# An antibody Fv against a bacterial DUF4160 domain-containing protein

Target sequence: MQKSGLCYEKFVTNEMPMPTVLLLLGWRLFFYANEGSEPIHIHCRKGDMECKFWLNTQSFDIEEAFSFNVTRAEKRVIRKIIFEHFEYIEKQWELFQGGRNEKTRR

Starting Fv, numbered sequentially along each chain: VH: QVQLVQSGAEVKKPGASVKVSCKASGYTFTKYPIHWVRQAPGQGLEWVGWIIISEDRTFYAQKFRGRVTMTRDTSISTAYMELSRLRSDDTAVYYCARYIGISSGGEEVLAPWGRGTLVTVSS VL: QAVLTQPPSVSGAPGQRVTISCTGSSSNGGELSSVHWYQQLPGTAPKLLIYEDDKRASGVPDRFSGSKSGTSASLAITGLQAEDEADYYCQSGDKSSYGAVFGGGTQLTVL

Computed backbone of the complex, before any changes:
């Protein structure tokens, strides 16, 4: 099959991926694949800053789950990003959950 | 009503281990992390570590790494802190506290503390 | 590891204003992240007072206020009352541990 040569073997098994939903203003917004069923949420990372928000789709609001070292200015930025893309994040969440439930290439 | 109910006081000998429990009620246990903080008699607050319940991710203060383990059981909404190889200077009140969760409604206490668990380590 | 420095004690007469400082070490690599304040009355567990620099927890009177500027945070108490006699702790994030750090605490005496 392979061995020596220029061909790379690609047999990586993707487990518990953290798909990127948005990259904006240095912030990476992503979902975290874990074992349990969780309410809709979004993880956010920029440099050493990390946070997570629960989305309340009924009230179009967010609730902070946690944050690491996020400055006040950057918290305002990330909250604005989440609100401006709220419906997009919601749709991506539905697709992410649907893909996990229907199964994929496992 | 949000509550954190801790296990009762413990007396241990040096070298033993202790496991303190913290049962949460009045909120969705997996939504917010639990911090563990201790206070030796007459001393200030000292952060031990925290567990992000939803992620099962733990972070420990450097001083306690290798001796502390934080776990949770989501089926009974309970967090645990286990400290091993106890010494007399581990004598303290051990608190659990919920991480500050912010609701835009602002209705209730965002970080209640448990009442504390006194752990006494003596020969 | 980060260090938060508070004065060991402050005092004031009833009705006066006091402030309690909380200063971060350079090991944080710059400005302080969000700062929270806790009140501990004698013989009780700590209670959240101020969160995210300047937001009052539910039930906390307006005479308590918080602020943050650069590497320093401050808790101000106006209209000082006897019931304010307590220990006060600031708490912030610690980049190196991905966790938290408390200040050493400030004992407030109401004269």
């Amino acid at each position: 099959m392979q061995k020596s040569g220029l061909c790379y073997e690609k047999f990586v098994t993707n487990e518990m991926p953290m798909p990127t939903v948005l990259l904006l203003l240095g912030w990476r917004l992503f979902f975290y694949a874990n074992e349990g069923s969780e309410p809709i949420h979004i993880h956010c990372r920029k440099g050493d800053m990390e946070c997570k928000f629960w989305l309340n789709t009924q009230s179009f609001d967010i609730e902070e789950a946690f944050s690491f070292n996020v400055t006040r200015a950057e918290k305002r930025v990330i909250r604005k990003i989440i609100f401006e893309h709220f419906e997009y994040i919601e749709k991506q969440w539905e697709l992410f959950q649907g893909g996990r439930n229907e199964k994929t290439r496992r | 009503q949000v509550q954190l109910v801790q296990s009762g006081a413990e007396v241990k000998k040096p070298g033993a281990s202790v496991k303190v429990s913290c049962k949460a009620s009045g909120y969705t246990f997996t939504k917010y992390p639990i911090h563990w903080v201790r206070q030796a008699p007459g001393q200030g607050l000292e952060w031990v570590g925290w567990i992000i319940i939803s992620e099962d991710r733990t972070f420990y203060a450097q001083k306690f790494r290798g001796r502390v383990t934080m776990t949770r059981d989501t089926s009974i909404s309970t967090a645990y802190m286990e400290l091993s190889r106890l010494r007399s200077d581990d004598t303290a009140v051990y608190y659990c506290a919920r991480y500050i969760g912010i609701s835009s409604g602002g209705e209730e206490v965002l970080a209640p503390w448990g009442r504390g668990t006194l752990v006494t380590v003596s020969s | 590891q980060a260090v938060l420095t508070q004065p060991p004690s402050v005092s004031g007469a009833p009705g006066q204003r006091v402030t309690i400082s909380c200063t971060g070490s350079s090991s944080n690599g710059g400005e302080l992240s969000s700062v929270h304040w806790y009140q501990q009355l004698p013989g009780t567990a700590p209670k959240l007072l101020i969160y995210e620099d300047d937001k009052r927890a539910s039930g906390v009177p307006d005479r308590f206020s918080g602020s943050k500027s650069g590497t320093s945070a401050s808790l101000a108490i106006t209209g000082l009352q006897a019931e304010d006699e307590a220990d006060y702790y600031c708490q912030s994030g610690d980049k190196s541990s991905y966790g938290a750090v408390f200040g050493g605490g400030t004992q407030l005496t109401v004269l």

All structures and binding outcomes described here were predicted from modelled complexes rather than measured.

## The Lys52 and Phe68 region of the target

The first step mutated heavy-chain glutamate 55 to asparagine. The glutamate formed a salt bridge with target Lys52, lay against target Tyr32 and sat near the like-charged Glu38. With this mutation, recognition of the target was predicted to deteriorate, and the starting design remained the running best. No reliable complex emerged, suggesting that the salt bridge outweighed any nearby repulsion.

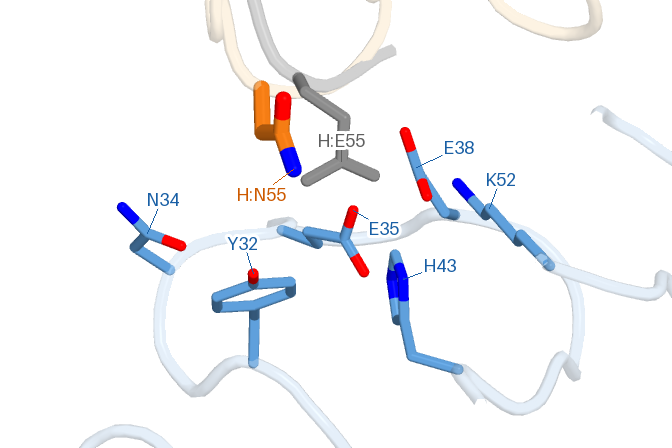
Heavy-chain glutamate 55 (gray) to asparagine (orange), with target Tyr32, Glu38 and Lys52 (blue). Only one of the repeated predictions is pictured each time, with dashes for its possible hydrogen bonds; the description keeps to bonds found in a majority of the models.

Light-chain tyrosine 98, which rested on target Phe68, was then mutated to arginine. Predicted affinity rose, and the variant became the running best. Arg98 also lay against Phe68, so the contacts did not explain the gain, although a cation–π interaction with the ring was plausible.

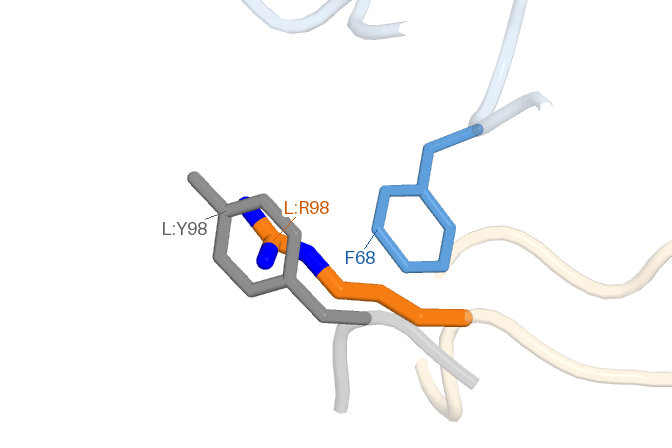
Light-chain tyrosine 98 to arginine, with target Phe68.

The next step combined heavy-chain isoleucine 52 to phenylalanine with serine 54 to arginine. Ile52 contacted target Phe66 and Phe68, while Ser54 hydrogen-bonded to target Lys52 and touched Trp54. The pair was likely a large setback and was discarded. The complex could not be placed with confidence; crowding by the new ring or repulsion between arginine and Lys52 may have been responsible.

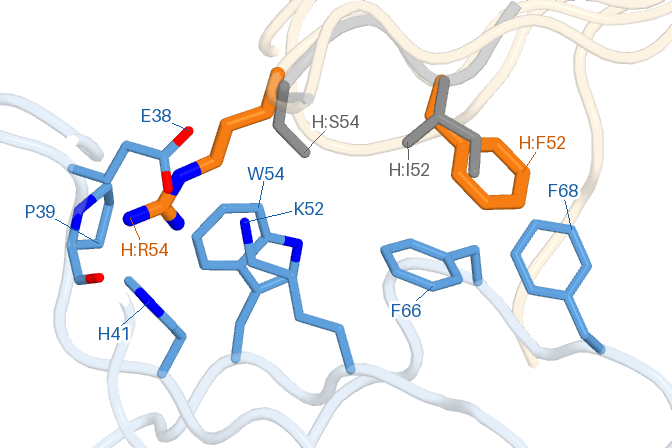
Heavy-chain isoleucine 52 to phenylalanine and serine 54 to arginine, overlaid on the earlier pose, with target Lys52, Trp54, Phe66 and Phe68.

Heavy-chain glutamate 55 and light-chain aspartate 53 were both mutated to tyrosine. The former paired with target Lys52 and touched Phe66, whereas the latter only grazed target Arg72. Predicted recognition deteriorated sharply, and neither mutation was kept. No dependable pose was found, consistent with losing the Lys52 bridge again, though the light-chain change may have contributed.

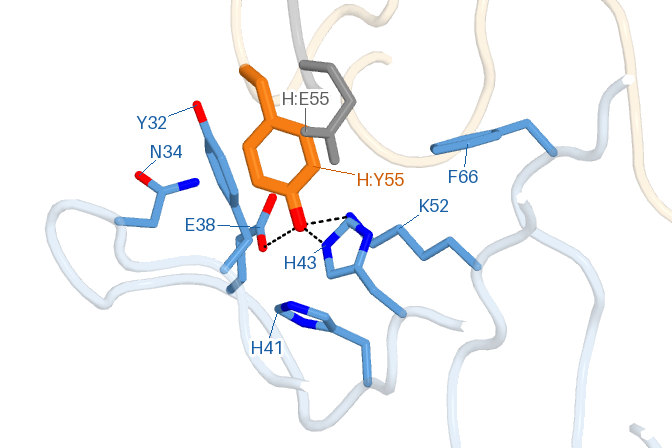
Heavy-chain glutamate 55 to tyrosine, with target Glu38, Lys52 and Phe66.

Light-chain lysine 95, lying against target Asn69, was mutated to arginine. Modelled affinity held steady, so the lysine stayed. Arg95 retained that contact and added a salt bridge to target Asp48, which apparently brought little net benefit.

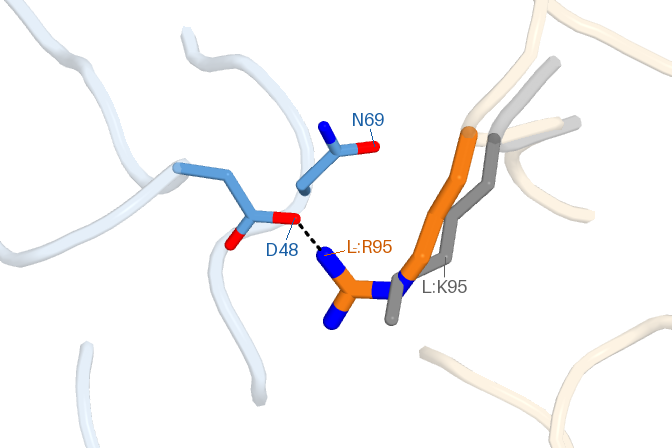
Light-chain lysine 95 to arginine, with target Asp48 and Asn69.

Heavy-chain phenylalanine 59 to aspartate replaced a ring that met target Phe68. The mutation was likely a setback and was dropped. Asp59 made no persistent contact, probably because a short, charged side chain could not supply the nonpolar surface that Phe68 favored.

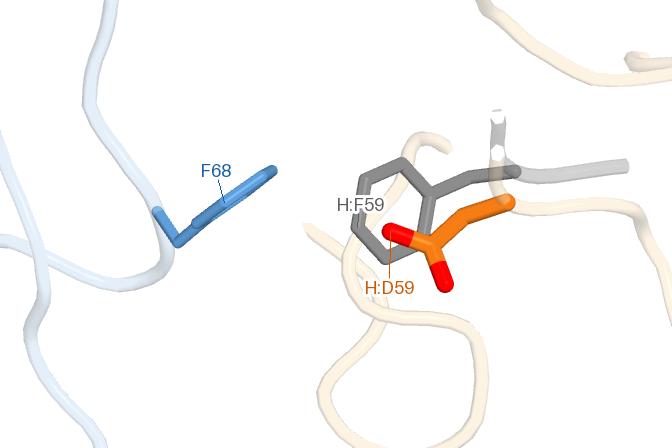
Heavy-chain phenylalanine 59 to aspartate, with target Phe68.

## The target strands around Glu50 and Glu63

Heavy-chain tyrosine 99 was mutated to glutamate. The tyrosine leaned on target Phe66 and hydrogen-bonded to Glu64 and Ser67, including the latter's backbone. Recognition was predicted to deteriorate greatly, and the tyrosine was retained. The variant had no convincing pose, plausibly because it lost the ring and brought negative charge toward Glu64.

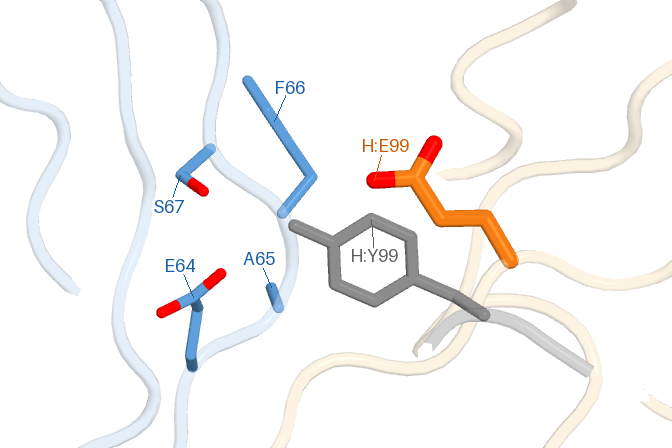
Heavy-chain tyrosine 99 to glutamate, with target Glu64, Phe66 and Ser67.

Heavy-chain glutamate 55 to tryptophan and arginine 57 to lysine altered the salt-bridge partners of target Lys52 and Glu50, respectively. Computed affinity fell steeply, and the pair was rejected. The binding mode became uncertain, as with every replacement of Glu55, suggesting a need for its carboxylate without excluding an effect of Lys57.

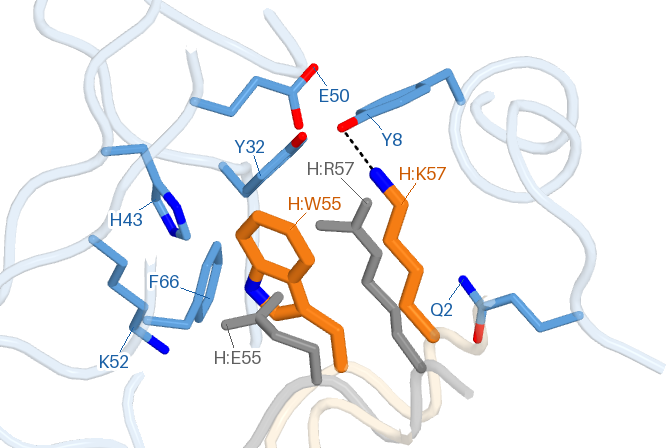
Heavy-chain glutamate 55 to tryptophan and arginine 57 to lysine, with target Glu50, Lys52 and Phe66.

Heavy-chain lysine 31 to arginine was tried with glycine 105 to serine. Lys31 formed a salt bridge with target Glu63 and met Trp54 through packing and a backbone hydrogen bond; Gly105 had no lasting contact. The pair was likely an improvement, and both entered the running best. Arg31 preserved the lysine's interactions, and Ser105 made no stable contact. Elsewhere, heavy-chain Glu55 gained contact with target Tyr32 and a hydrogen bond to His43, while heavy-chain Ser54 left Trp54. Arginine's flat guanidinium group may have suited a site both aromatic and acidic, but neither mutation was tested alone.

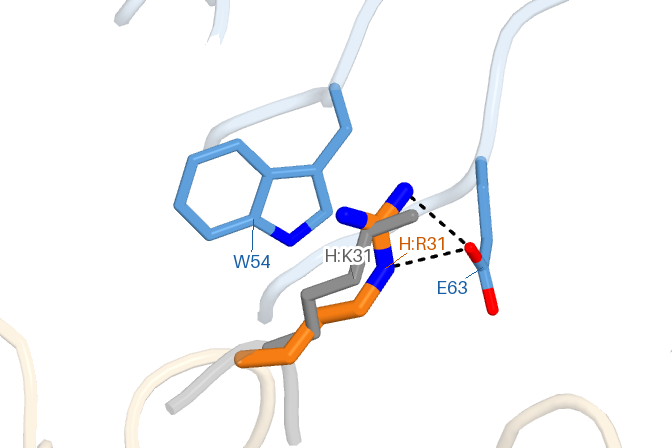
Heavy-chain lysine 31 to arginine, with target Trp54 and Glu63.

The following step paired heavy-chain tyrosine 32 to serine with tyrosine 99 to phenylalanine. Tyr32 touched and hydrogen-bonded to target Glu63, while Tyr99 engaged the strand from Glu64 to Ser67. Modelled recognition deteriorated, and both tyrosines were kept. Ser32 merely brushed target Ala65, as Phe99 did Ser67. The lost hydrogen bonds and packing probably mattered, though each position's share was unresolved.

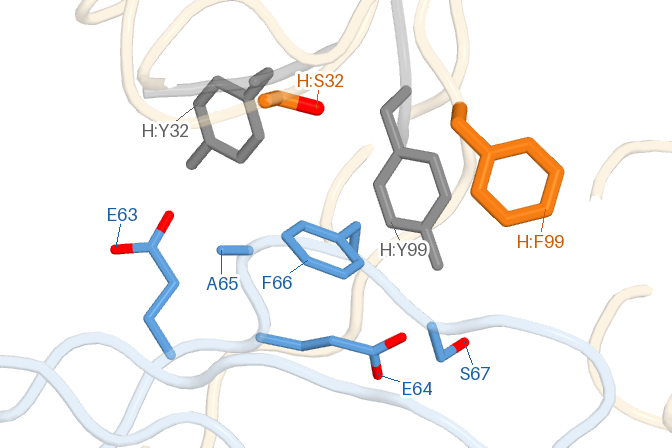
Heavy-chain tyrosine 32 to serine and tyrosine 99 to phenylalanine, with target Glu63 through Ser67.

Heavy-chain tyrosine 99, on that same strand, and light-chain lysine 95, now only skimming target Asp48 and Asn69, were each mutated to arginine. Predicted affinity fell heavily, and the variant was set aside. No trustworthy complex resulted. Because the light-chain mutation had earlier been neutral alone, the loss of Tyr99 was the likelier cause.

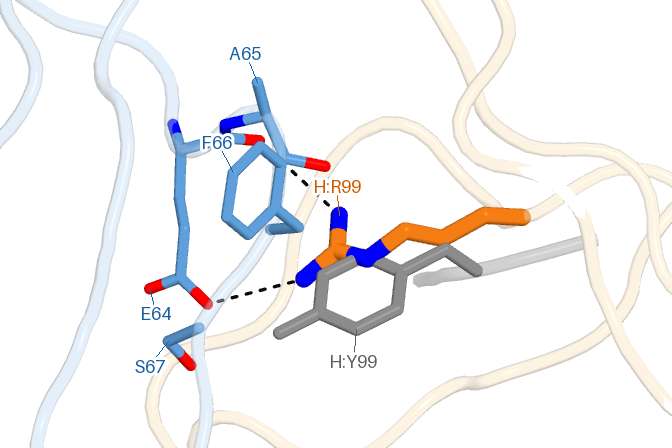
Heavy-chain tyrosine 99 to arginine, with target Glu64 through Ser67.

Heavy-chain arginine 57 and glycine 101 were both mutated to tyrosine. Arg57 paired with target Glu50 near the like-charged Arg45, and Gly101 lightly touched target Glu63. This was likely a major setback and was not carried forward. The pose was unresolved, leaving the lost charge and the added bulk as possible explanations.

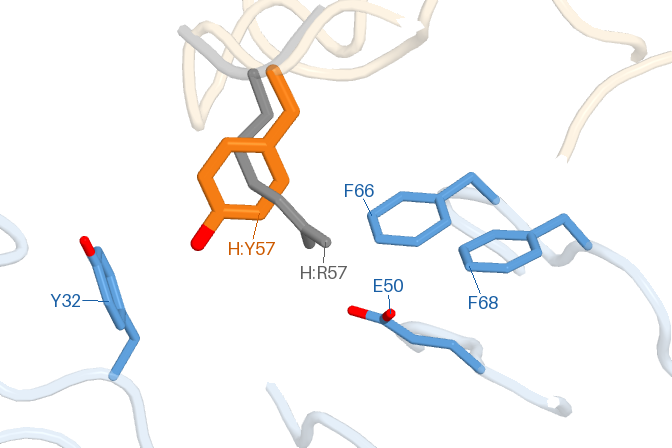
Heavy-chain arginine 57 to tyrosine, with target Glu50, Phe66 and Phe68.

Heavy-chain serine 54 to asparagine accompanied isoleucine 102 to proline. Ser54 hydrogen-bonded to target Lys52, and Ile102 rested against target Glu63. Recognition was expected to deteriorate, so the running best stood. Asn54 bonded to target Glu38 instead, while Pro102 scarcely reached Glu64. Either the exchanged partner or proline's constraint on the loop could have accounted for the decline.

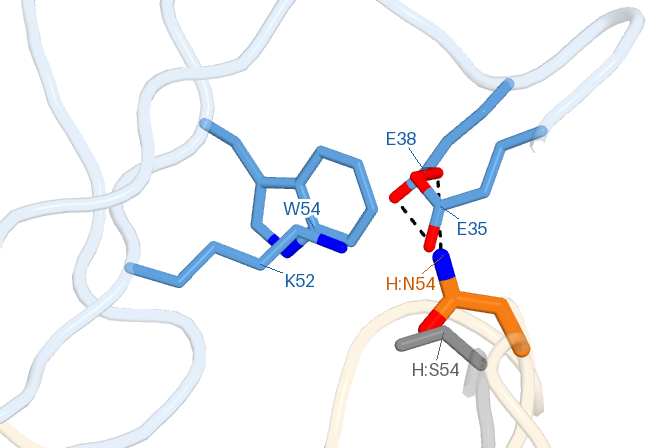
Heavy-chain serine 54 to asparagine, with target Glu38, Lys52 and Trp54.

Heavy-chain arginine 57 to lysine was next combined with light-chain aspartate 94 to leucine. The arginine bridged to target Glu50, and the aspartate made marginal contact with target Asn69. Computed affinity fell, and both mutations were dropped. Lys57 had no steady partner and Leu94 remained marginal, although the backbone of light-chain Ser97 gained a hydrogen bond to Asn69. Engaging Glu50 may have required arginine's reach as well as its charge.

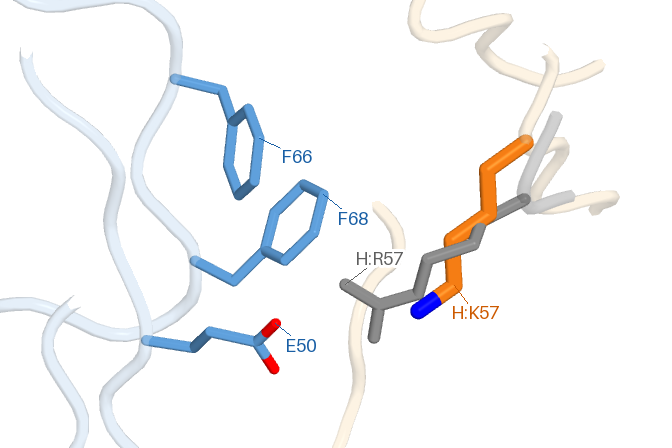
Heavy-chain arginine 57 to lysine, with target Glu50, Phe66 and Phe68.

## The target surface from Trp54 to Arg72

Heavy-chain isoleucine 100 to valine and light-chain lysine 55 to tyrosine changed residues with no persistent target contact. Together they were likely a large improvement, and both joined the running best. Val100 remained out of contact, whereas Tyr55 lay against and hydrogen-bonded to Arg72 on a target helix. Among other shifts, heavy-chain Ile52 regained target Phe68, and heavy-chain Glu55 lost target Tyr32 and His43. A phenol ring plausibly suited Arg72 better than another positive charge did, but an indirect contribution from Val100 could not be excluded.

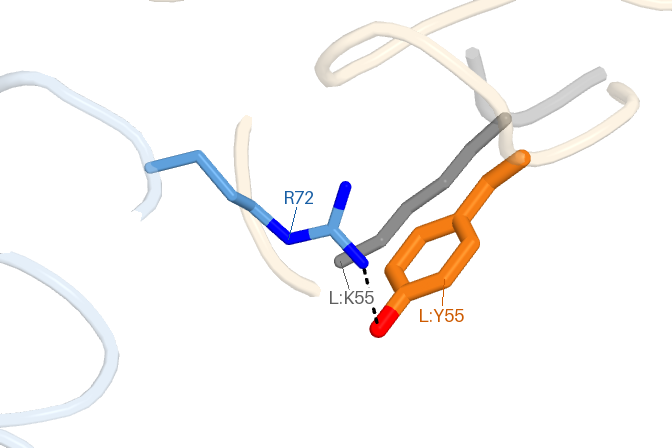
Light-chain lysine 55 to tyrosine, with target Arg72.

Heavy-chain phenylalanine 59 to alanine was paired with light-chain glycine 93 to leucine. Phe59 contacted target Phe68, and Gly93 just reached target Asn69. Predicted recognition deteriorated, and the pair was discarded. Leu93 met Phe68 and light-chain Asp53 gained a salt bridge to Arg72, but heavy-chain positions 50, 52 and 59 all lost their packing against Phe68. One leucine apparently could not replace that cluster.

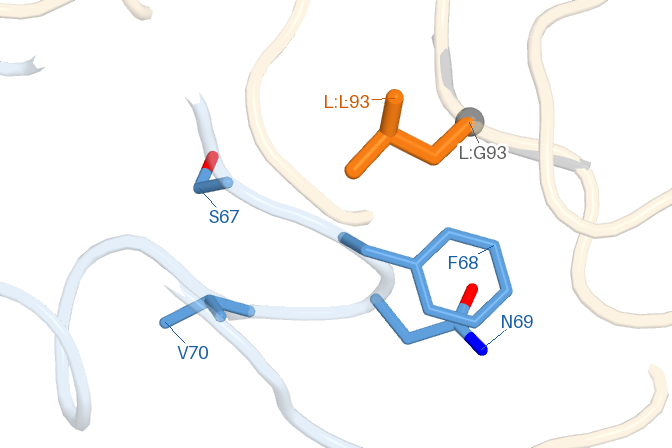
Light-chain glycine 93 to leucine, with target Phe68 and Asn69.

Heavy-chain arginine 31 to histidine was combined with valine 100 to asparagine. Arg31 engaged target Trp54 and Glu63, while Val100 had no regular partner on the target. Modelled affinity fell sharply, and neither change was adopted. His31 kept the Trp54 interactions but lost the salt bridge. Asn100 stayed out of contact, and although heavy-chain Ser103 gained a hydrogen bond to target Arg79, heavy-chain Ile102 lost its backbone pairing with target Glu64. The missing charge, a disturbed loop or both may have been responsible.

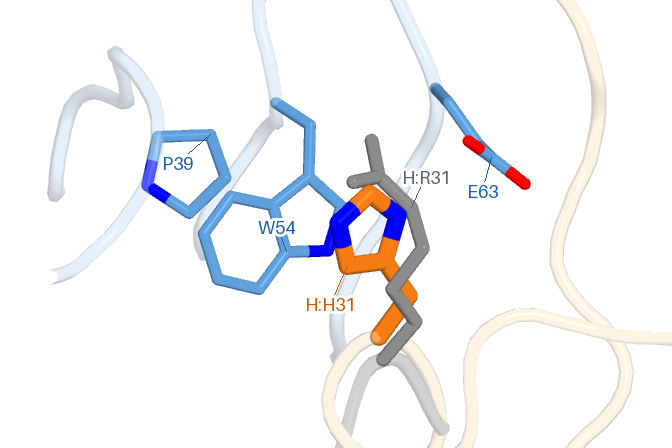
Heavy-chain arginine 31 to histidine, with target Pro39, Trp54 and Glu63.

## The interface as a whole

The best design carried heavy-chain Arg31, Val100 and Ser105 with light-chain Tyr55 and Arg98, and was predicted to bind far better than the starting Fv. In its confidently modelled complex, Arg98 also formed a salt bridge with target Glu50, and the Ser105 backbone hydrogen-bonded to target Asp61.

Final sequence: VH: QVQLVQSGAEVKKPGASVKVSCKASGYTFTRYPIHWVRQAPGQGLEWVGWIIISEDRTFYAQKFRGRVTMTRDTSISTAYMELSRLRSDDTAVYYCARYVGISSSGEEVLAPWGRGTLVTVSS VL: QAVLTQPPSVSGAPGQRVTISCTGSSSNGGELSSVHWYQQLPGTAPKLLIYEDDYRASGVPDRFSGSKSGTSASLAITGLQAEDEADYYCQSGDKSSRGAVFGGGTQLTVL

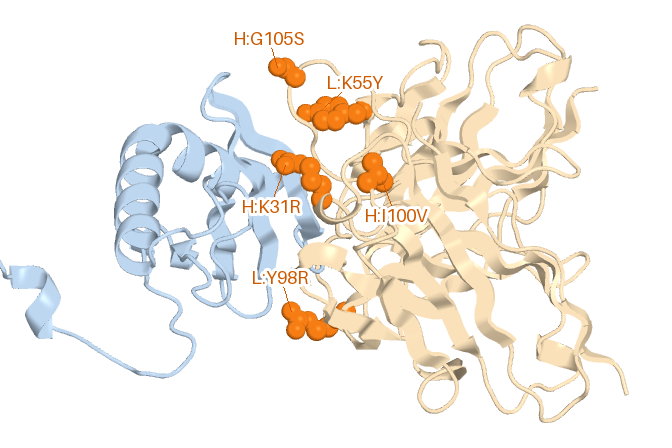
The final complex, with the target pale blue, the binder pale orange and side chains differing from the start as orange spheres.

Along the target strands, the predictions favored complementary heavy-chain charges: Glu55 for Lys52, Arg57 for Glu50, and a positive residue at 31 for Glu63. They also favored heavy-chain tyrosines at 32 and 99, which supplied both packing and hydrogen bonds. Target Phe66 and Phe68 were best served by the nonpolar heavy-chain cluster of Trp50, Ile52 and Phe59, with light-chain Arg98 alongside. At target Arg72 the preferred partner was light-chain Tyr55, tested only together with heavy-chain Val100.

The predictions disfavored replacing heavy-chain Glu55 or Tyr99 and shortening Phe59. On the weaker evidence of paired mutations, they also argued against larger side chains at heavy-chain positions 52, 54 and 101, lysine or tyrosine at 57, histidine at 31, asparagine at 100 and proline at 102.